# Nanobody variants against a Pseudomonas DUF1652 protein

The target is a DUF1652 domain-containing protein from Pseudomonas.

Target sequence: MFLSALELRNIIESSFLPRRCQCTLSPDLSMTVKVYADGETDHLDLLKTGIDARRLNGCREINELIAGLRTDLQHHYIEPGHTQPMRKAL

Starting nanobody, numbered sequentially along the chain: QVQLQESGGGLVQAGGSLRLSCAASGNIRSILSMGWYRQAPGKEREFVAGIMRGLGPDYADSVKGRFTISRDNAKNTVYLQMNSLKPEDTAVYYCAVLARIRGSPLGPELYWGQGTQVTVSS

In silico complex, binder last:
């Protein structure tokens, strides 16, 4: 069964509430997931890129993705080469 | 903590049926998915069936039409009805639950049961 891009994004983003999570999908179906630090900041605790959304067709694949993202979040994974958009204010 | 209590495994003749159960309890805020994996000796653990909120049931190709997964939300319990069992279904079956615990600042975490042996004799 196929998921729409909107349905997939909603499942992923809601999984991390109350953390602010942004999931974006490029035209080539490469997906990026950002999870922001707690509080009123744009500092990222997780940035994962290059996720192949074409393979996210069922419970197994989505379940494994979400579990992996949780592990990446625990380790504050930031995709190499990314510059944080904002440092904590004074 | 999340505790998973599995039951329903055992020895059965080929063509027979078994029903597995797994009840989740503990400090659970929400359950996103419940399902079953299995591992035969000398093989990697493989997905069998799962239910995720917002999706219908999902099955491995090898069990479609023979196994049925269902969930009782009031009891936080998942069931696997296994019909037309084959010797190839012999494995340890593990309950897997993707859940958020109360007070955790991280997203959902995957919890595993201790496993229950299913043996299908020819």
């Amino acid at each position: 069964m196929f998921l729409s891009a909107l349905e997939l994004r909603n499942i992923i983003e809601s999984s991390f509430l109350p953390r602010r999570c942004q999931c974006t999908l490029s035209p080539d179906l490469s997906m990026t997931v950002k999870v922001y630090a707690d509080g009123e900041t744009d500092h990222l605790d997780l940035l994962k890129t290059g996720i192949d959304a074409r393979r996210l067709n069922g419970c197994r694949e989505i379940n494994e993705l979400i579990a992996g993202l949780r592990t990446d979040l625990q380790h504050h994974y930031i995709e190499p080469g990314h510059t944080q958009p904002m440092r904590k204010a004074l | 903590q999340v505790q998973l209590q599995e039951s329903g495994g055992g020895l059965v003749q080929a063509g027979g049926s078994l029903r597995l159960s797994c009840a989740a309890s503990g400090n659970i805020r929400s359950i996103l998915s419940m399902g079953w994996y299995r591992q035969a000796p000398g093989k990697e653990r493989e997905f069998v069936a799962g239910i995720m909120r917002g999706l219908g049931p999902d099955y491995a190709d090898s069990v479609k039409g023979r196994f049925t997964i269902s969930r009782d939300n009031a009891k936080n319990t998942v069931y696997l009805q296994m019909n037309s069992l084959k010797p190839e279904d012999t494995a340890v079956y593990y309950c897997a639950v993707l859940a958020r615990i109360r007070g955790s600042p991280l997203g959902p975490e995957l919890y595993w049961g201790q496993g229950t042996q299913v043996t299908v004799s020819s």

Every structure and outcome here comes from prediction rather than measurement.

## 1. L32F and M52I

The binder's Leu32, in CDR1, rests against target Ser15, and its Met52, in CDR2, against target Cys59, Ile62 and Asn63. With L32F and M52I, the binder is a far weaker predicted hit than the starting design, which remains the current lead. No reliable binding geometry emerges, so contacts cannot show which change is responsible.

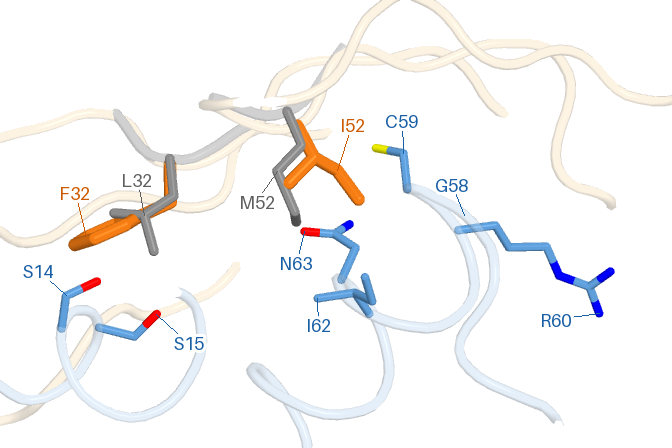
M52I and L32F overlaid on the earlier pose near target Ser15, Cys59 and Ile62, with old side chains gray, new ones orange and target residues blue. In every panel, a dashed line is a polar contact in that particular model; the description keeps to bonds found in a majority of the models.

## 2. R29T and G107S

Arg29 in CDR1 grazes target Pro18, while Gly107 in CDR3 brushes target Ser15, Phe16, Arg70 and Leu73. Versus the current lead, the R29T and G107S variant is predicted to be much the weaker binder. Its placement is uncertain. The glycine may occupy a space too tight for a side chain, though the loss of arginine could also matter.

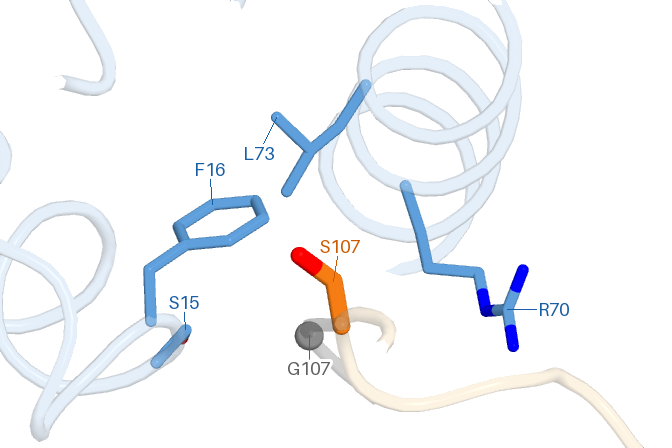
G107S overlaid on the earlier pose among target Ser15, Phe16, Arg70 and Leu73.

## 3. M52I and L98M

Binder Met52 lies against target Cys59, Ile62 and Asn63, and Leu98 in CDR3 against target Asn63 and Ile66. When M52I and L98M enter the binder, predicted affinity rises, and this variant becomes the current lead.

Ile52 gives up Asn63, while Met98 keeps both partners and adds target Ala67. Binder Leu32 shifts from target Ser15 to Ile66, and framework Phe47 gains target Cys59. Binder Asp58 gains target Met1 but loses its hydrogen bond to the Arg60 backbone. Flexible methionine may follow the target helix better, although neither change is tested alone.

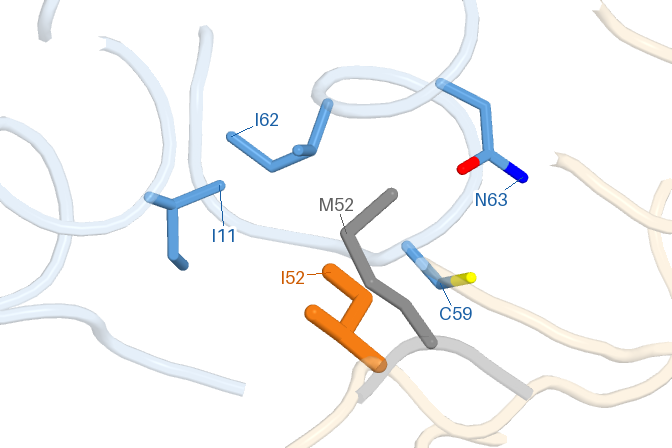
M52I beside target Cys59, Ile62 and Asn63.

## 4. L32F and L110R

Binder Leu32 now contacts target Ile66, and Leu110 in CDR3 only skims target Asn63. Relative to the current lead, L32F and L110R make a better predicted binder, and both are carried forward.

Phe32 spans target Ile11, Ile62 and Ile66, a nonpolar patch that plausibly suits a broad ring. Arg110 just reaches target Asn63 and Glu64, and binder Arg29 gains a hydrogen bond to the target's Leu17 backbone. Phe32 and Ile52 fare badly together in variant 1, so their value apparently depends on Met98, Arg110 or both.

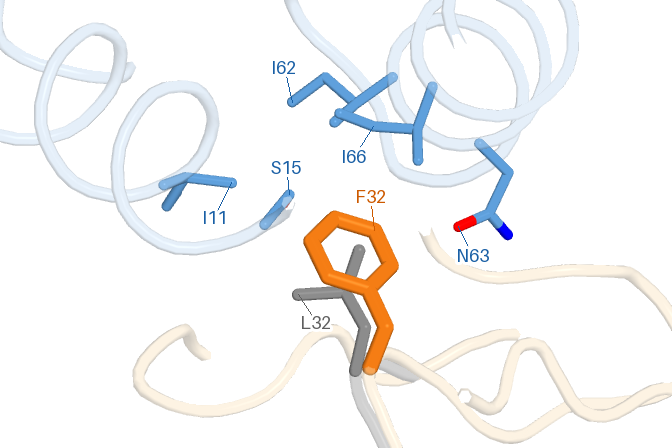
L32F among target Ile11, Ile62 and Ile66.

## 5. D58S and R100I

Asp58 in CDR2 touches target Met1 and Cys59, hydrogen-bonding to the latter's backbone. Arg100 in CDR3 bonds to the backbone of target Ser15 and Leu17. With D58S and R100I, modelled binding goes down sharply, and the pair is dropped. No dependable complex is found. Losing polar anchors on two loops at once is a possible cause.

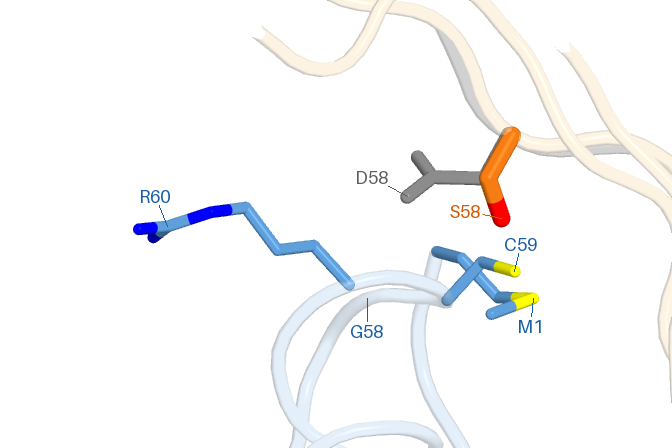
D58S overlaid on the earlier pose near target Met1, Cys59 and Arg60.

## 6. L106F and E109D

In CDR3, Leu106 lies across target Arg70, Leu73 and Gln74, and Glu109 forms a salt bridge with Arg70. Under L106F and E109D, computed affinity hardly moves, and the current lead stands. Phe106 meets the same three residues, and Asp109 keeps the salt bridge. Preserving a large hydrophobic group and a negative charge seems sufficient here.

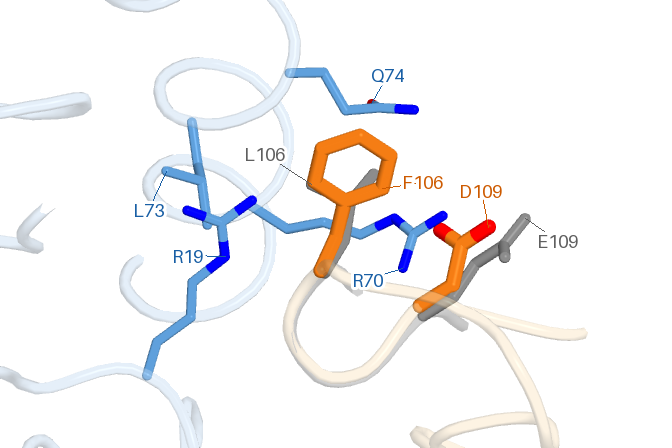
L106F and E109D beside target Arg70, Leu73 and Gln74.

## 7. M98T and P108H

Binder Met98 covers target Asn63, Ile66 and Ala67, while Pro108 in CDR3 sits against target Ser15 and Ile66. The binder with M98T and P108H is a far weaker predicted hit than the current lead. It has no convincing placement. A shorter residue at 98 and a polar ring at 108 could each disturb packing around Ile66.

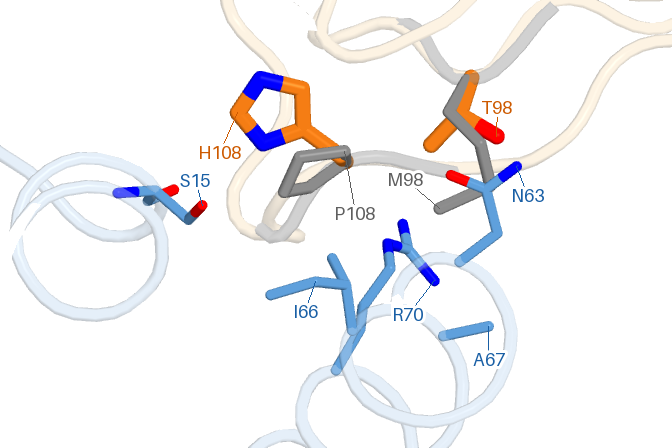
M98T and P108H overlaid on the earlier pose near target Ser15, Ile66 and Ala67.

## 8. R53I, R100T and P105M

Arg53 in CDR2 has no lasting target contact. In CDR3, Arg100 hydrogen-bonds to the backbone of target Ser15 and Leu17, and the Pro105 backbone bonds to target Arg19. Versus the current lead, the R53I, R100T and P105M variant is predicted to be the stronger binder, and it takes over as lead.

Met105 retains the backbone bond and adds packing against target Pro18 and Arg19, while binder Phe32 gains target Ser15. Thr100 merely grazes Ser15, and Ile53 still has no steady partner. The added packing may outweigh the lost hydrogen bonds, but the three changes cannot be separated.

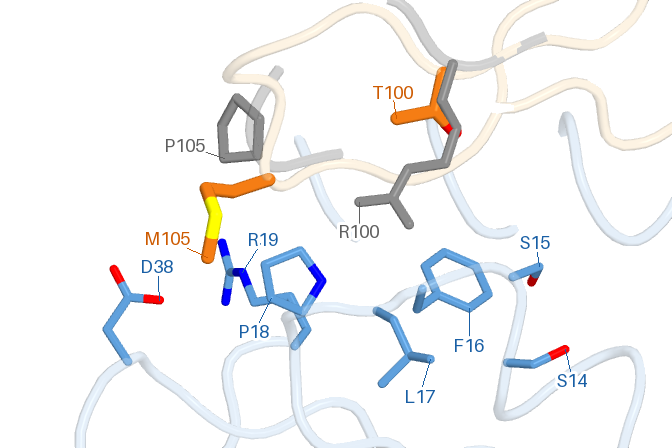
P105M and R100T beside target Ser15, Leu17, Pro18 and Arg19.

## 9. G50Y and L55Y

In CDR2, Gly50 lightly touches target Cys59, and Leu55 rests on target Leu3 and Ile11. When G50Y and L55Y are introduced, expected affinity falls steeply, and neither is kept. The binding geometry is unresolved. Two bulky rings may crowd this surface, particularly where glycine had no side chain.

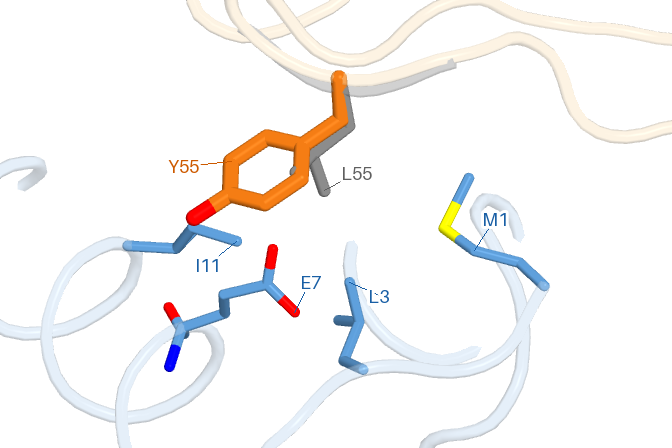
L55Y overlaid on the earlier pose near target Leu3, Glu7 and Ile11.

## 10. R29T and G107Y

Binder Arg29 hydrogen-bonds to the target's Leu17 backbone, and the backbone of binder Gly107 now bonds to target Arg70. Relative to the current lead, R29T and G107Y make a far poorer predicted binder. No trustworthy contacts can be assigned. Crowding at 107 would fit both this result and variant 2, but so would a need for Arg29, which both replace.

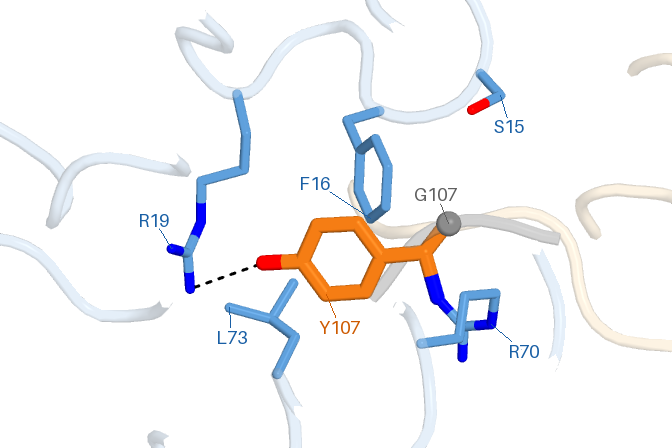
G107Y among target Ser15, Phe16, Arg70 and Leu73.

## 11. P108W and R110Y

Binder Pro108 contacts target Ser15 and Ile66, and binder Arg110 now forms a salt bridge with target Glu64. With P108W and R110Y, predicted binding drops far below that of the current lead. The model settles on no clear complex. Tyrosine cannot supply the positive charge, and tryptophan, like histidine earlier, may be too large for proline's place.

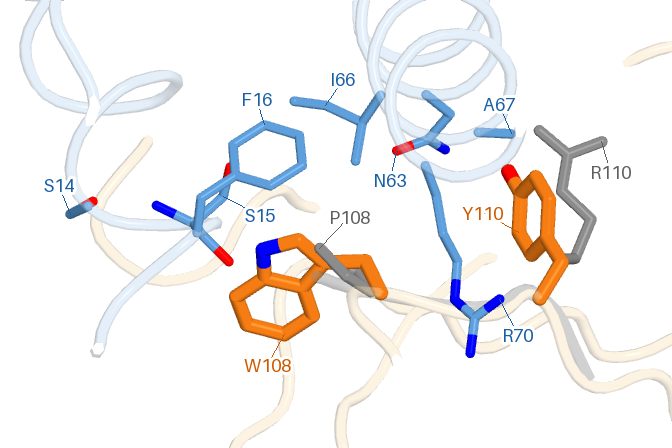
P108W and R110Y overlaid on the earlier pose near target Ser15, Asn63 and Ile66.

## 12. G50Y and G56D

Two CDR2 glycines make only glancing contact, Gly50 with target Cys59 and Gly56 with target Met1. Under G50Y and G56D, computed affinity moves far downward, leaving the current lead in place. The variant cannot be positioned reliably. A second loss with Tyr50 suggests limited room there, although Asp56 might also strain the loop.

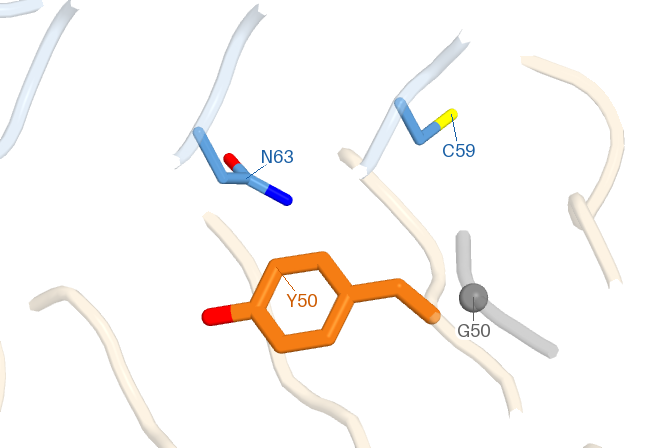
G50Y beside target Cys59 and Asn63.

## 13. M98L, M105P and L106G

In CDR3, Met98 meets target Asn63, Ile66 and Ala67; Met105 meets Pro18 and Arg19; and Leu106 meets Arg70, Leu73 and Gln74. With M98L, M105P and L106G, the binder is a much weaker predicted hit than the current lead. Its interface is undefined. Two changes restore starting residues and the third removes a side chain, so lost packing along the loop is a likely explanation.

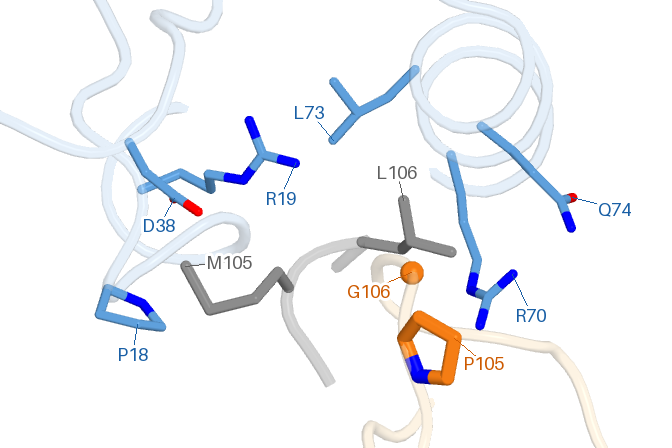
L106G and M105P overlaid on the earlier pose near target Pro18, Arg19, Arg70 and Leu73.

## 14. F32H, I51T and L55Y

Binder Phe32 covers target Ile11, Ser15, Ile62 and Ile66. In CDR2, Ile51 skims target Cys59, and Leu55 contacts target Leu3 and Ile11. Versus the current lead, the F32H, I51T and L55Y variant is expected to be the weaker binder by a wide margin.

His32 hydrogen-bonds to target Ser15 and Asn63 but keeps only Ile66 of the three isoleucines. Thr51 still skims Cys59, Tyr55 adds target Glu7, and binder Ile52 gains target Ile11. The new contacts may not repay the cost of burying polar groups beside a hydrophobic patch.

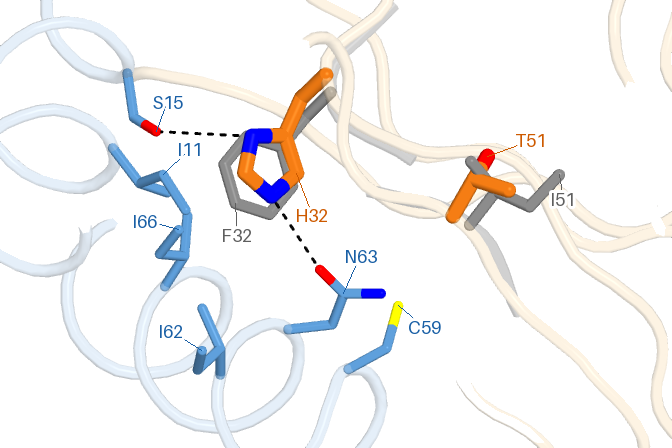
F32H and I51T near target Ile11, Ser15, Cys59, Asn63 and Ile66.

## 15. G50S, D58R and L106I

Binder Gly50 brushes target Cys59, and binder Leu106 lies on target Arg70, Leu73 and Gln74. Binder Asp58 touches target Met1, Gly58 and Cys59, bonding to the Cys59 backbone near the like-charged Glu61. When G50S, D58R and L106I go in, predicted affinity falls far below that of the current lead.

No credible complex results. Arginine might relieve repulsion from Glu61, but like serine in variant 5 it probably cannot reproduce aspartate's backbone bond. The other two changes may contribute.

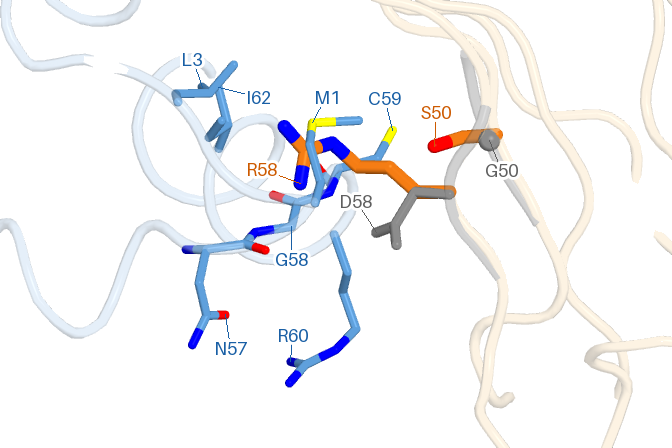
D58R and G50S overlaid on the earlier pose near target Met1, Gly58, Cys59 and Arg60.

## 16. F32L and I51E

Binder Phe32 contacts target Ile11, Ser15, Ile62 and Ile66, while binder Ile51 grazes target Cys59. Relative to the current lead, F32L and I51E make a poorer predicted binder. Leu32 reaches only Ile66, Glu51 still grazes Cys59, and binder Phe47 loses its Cys59 contact. Thinner coverage of the isoleucines is a plausible cause, though the new charge may also cost something.

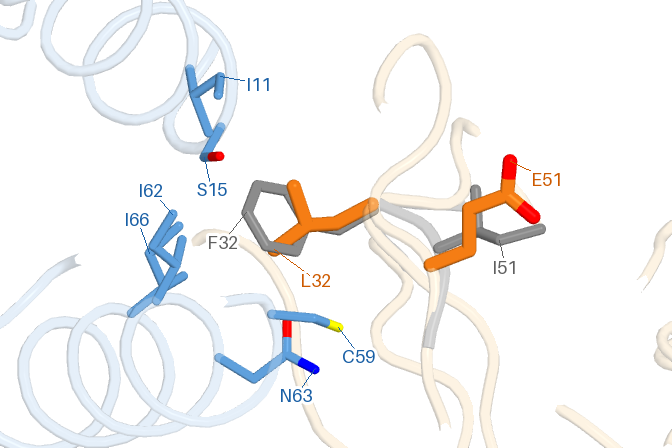
F32L and I51E near target Ile11, Cys59, Ile62 and Ile66.

## What the target favors

The best design is variant 8, which carries L32F, M52I, R53I, L98M, R100T, P105M and L110R. It is predicted to bind far better than the starting nanobody, through a confidently modelled interface.

Final sequence: QVQLQESGGGLVQAGGSLRLSCAASGNIRSIFSMGWYRQAPGKEREFVAGIIIGLGPDYADSVKGRFTISRDNAKNTVYLQMNSLKPEDTAVYYCAVMATIRGSMLGPERYWGQGTQVTVSS

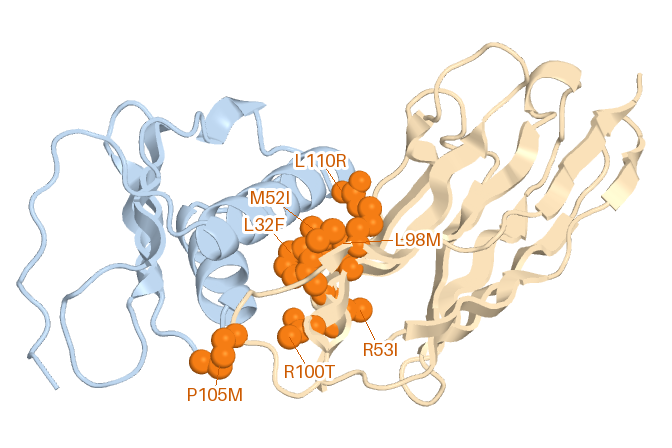
The whole final complex, with the target pale blue, the binder pale orange and side chains that differ from the start as orange spheres.

The predictions favor hydrophobic coverage of the target's Ile11, Ile62 and Ile66, with binder Phe32 at the center and Ile52, Leu55, Met98 and Pro108 around it. They also favor methionine at binder position 105 against target Pro18 and Arg19, and leucine or phenylalanine at 106 against Arg70, Leu73 and Gln74.

The preferred polar contacts pair an acid at binder position 109 with target Arg70, binder Arg110 with target Glu64, and binder Ser33 with target Asn63. Binder Arg29 and Asp58 hold the target backbone at Leu17 and Cys59.

Because changes always come in groups, the cautions are inferences. The predictions disfavor adding side chains at binder Gly50 or Gly107, placing large rings at 108, replacing Arg29 or Asp58, stripping the side chain from 106, and making positions 32, 51, 55 or 98 more polar.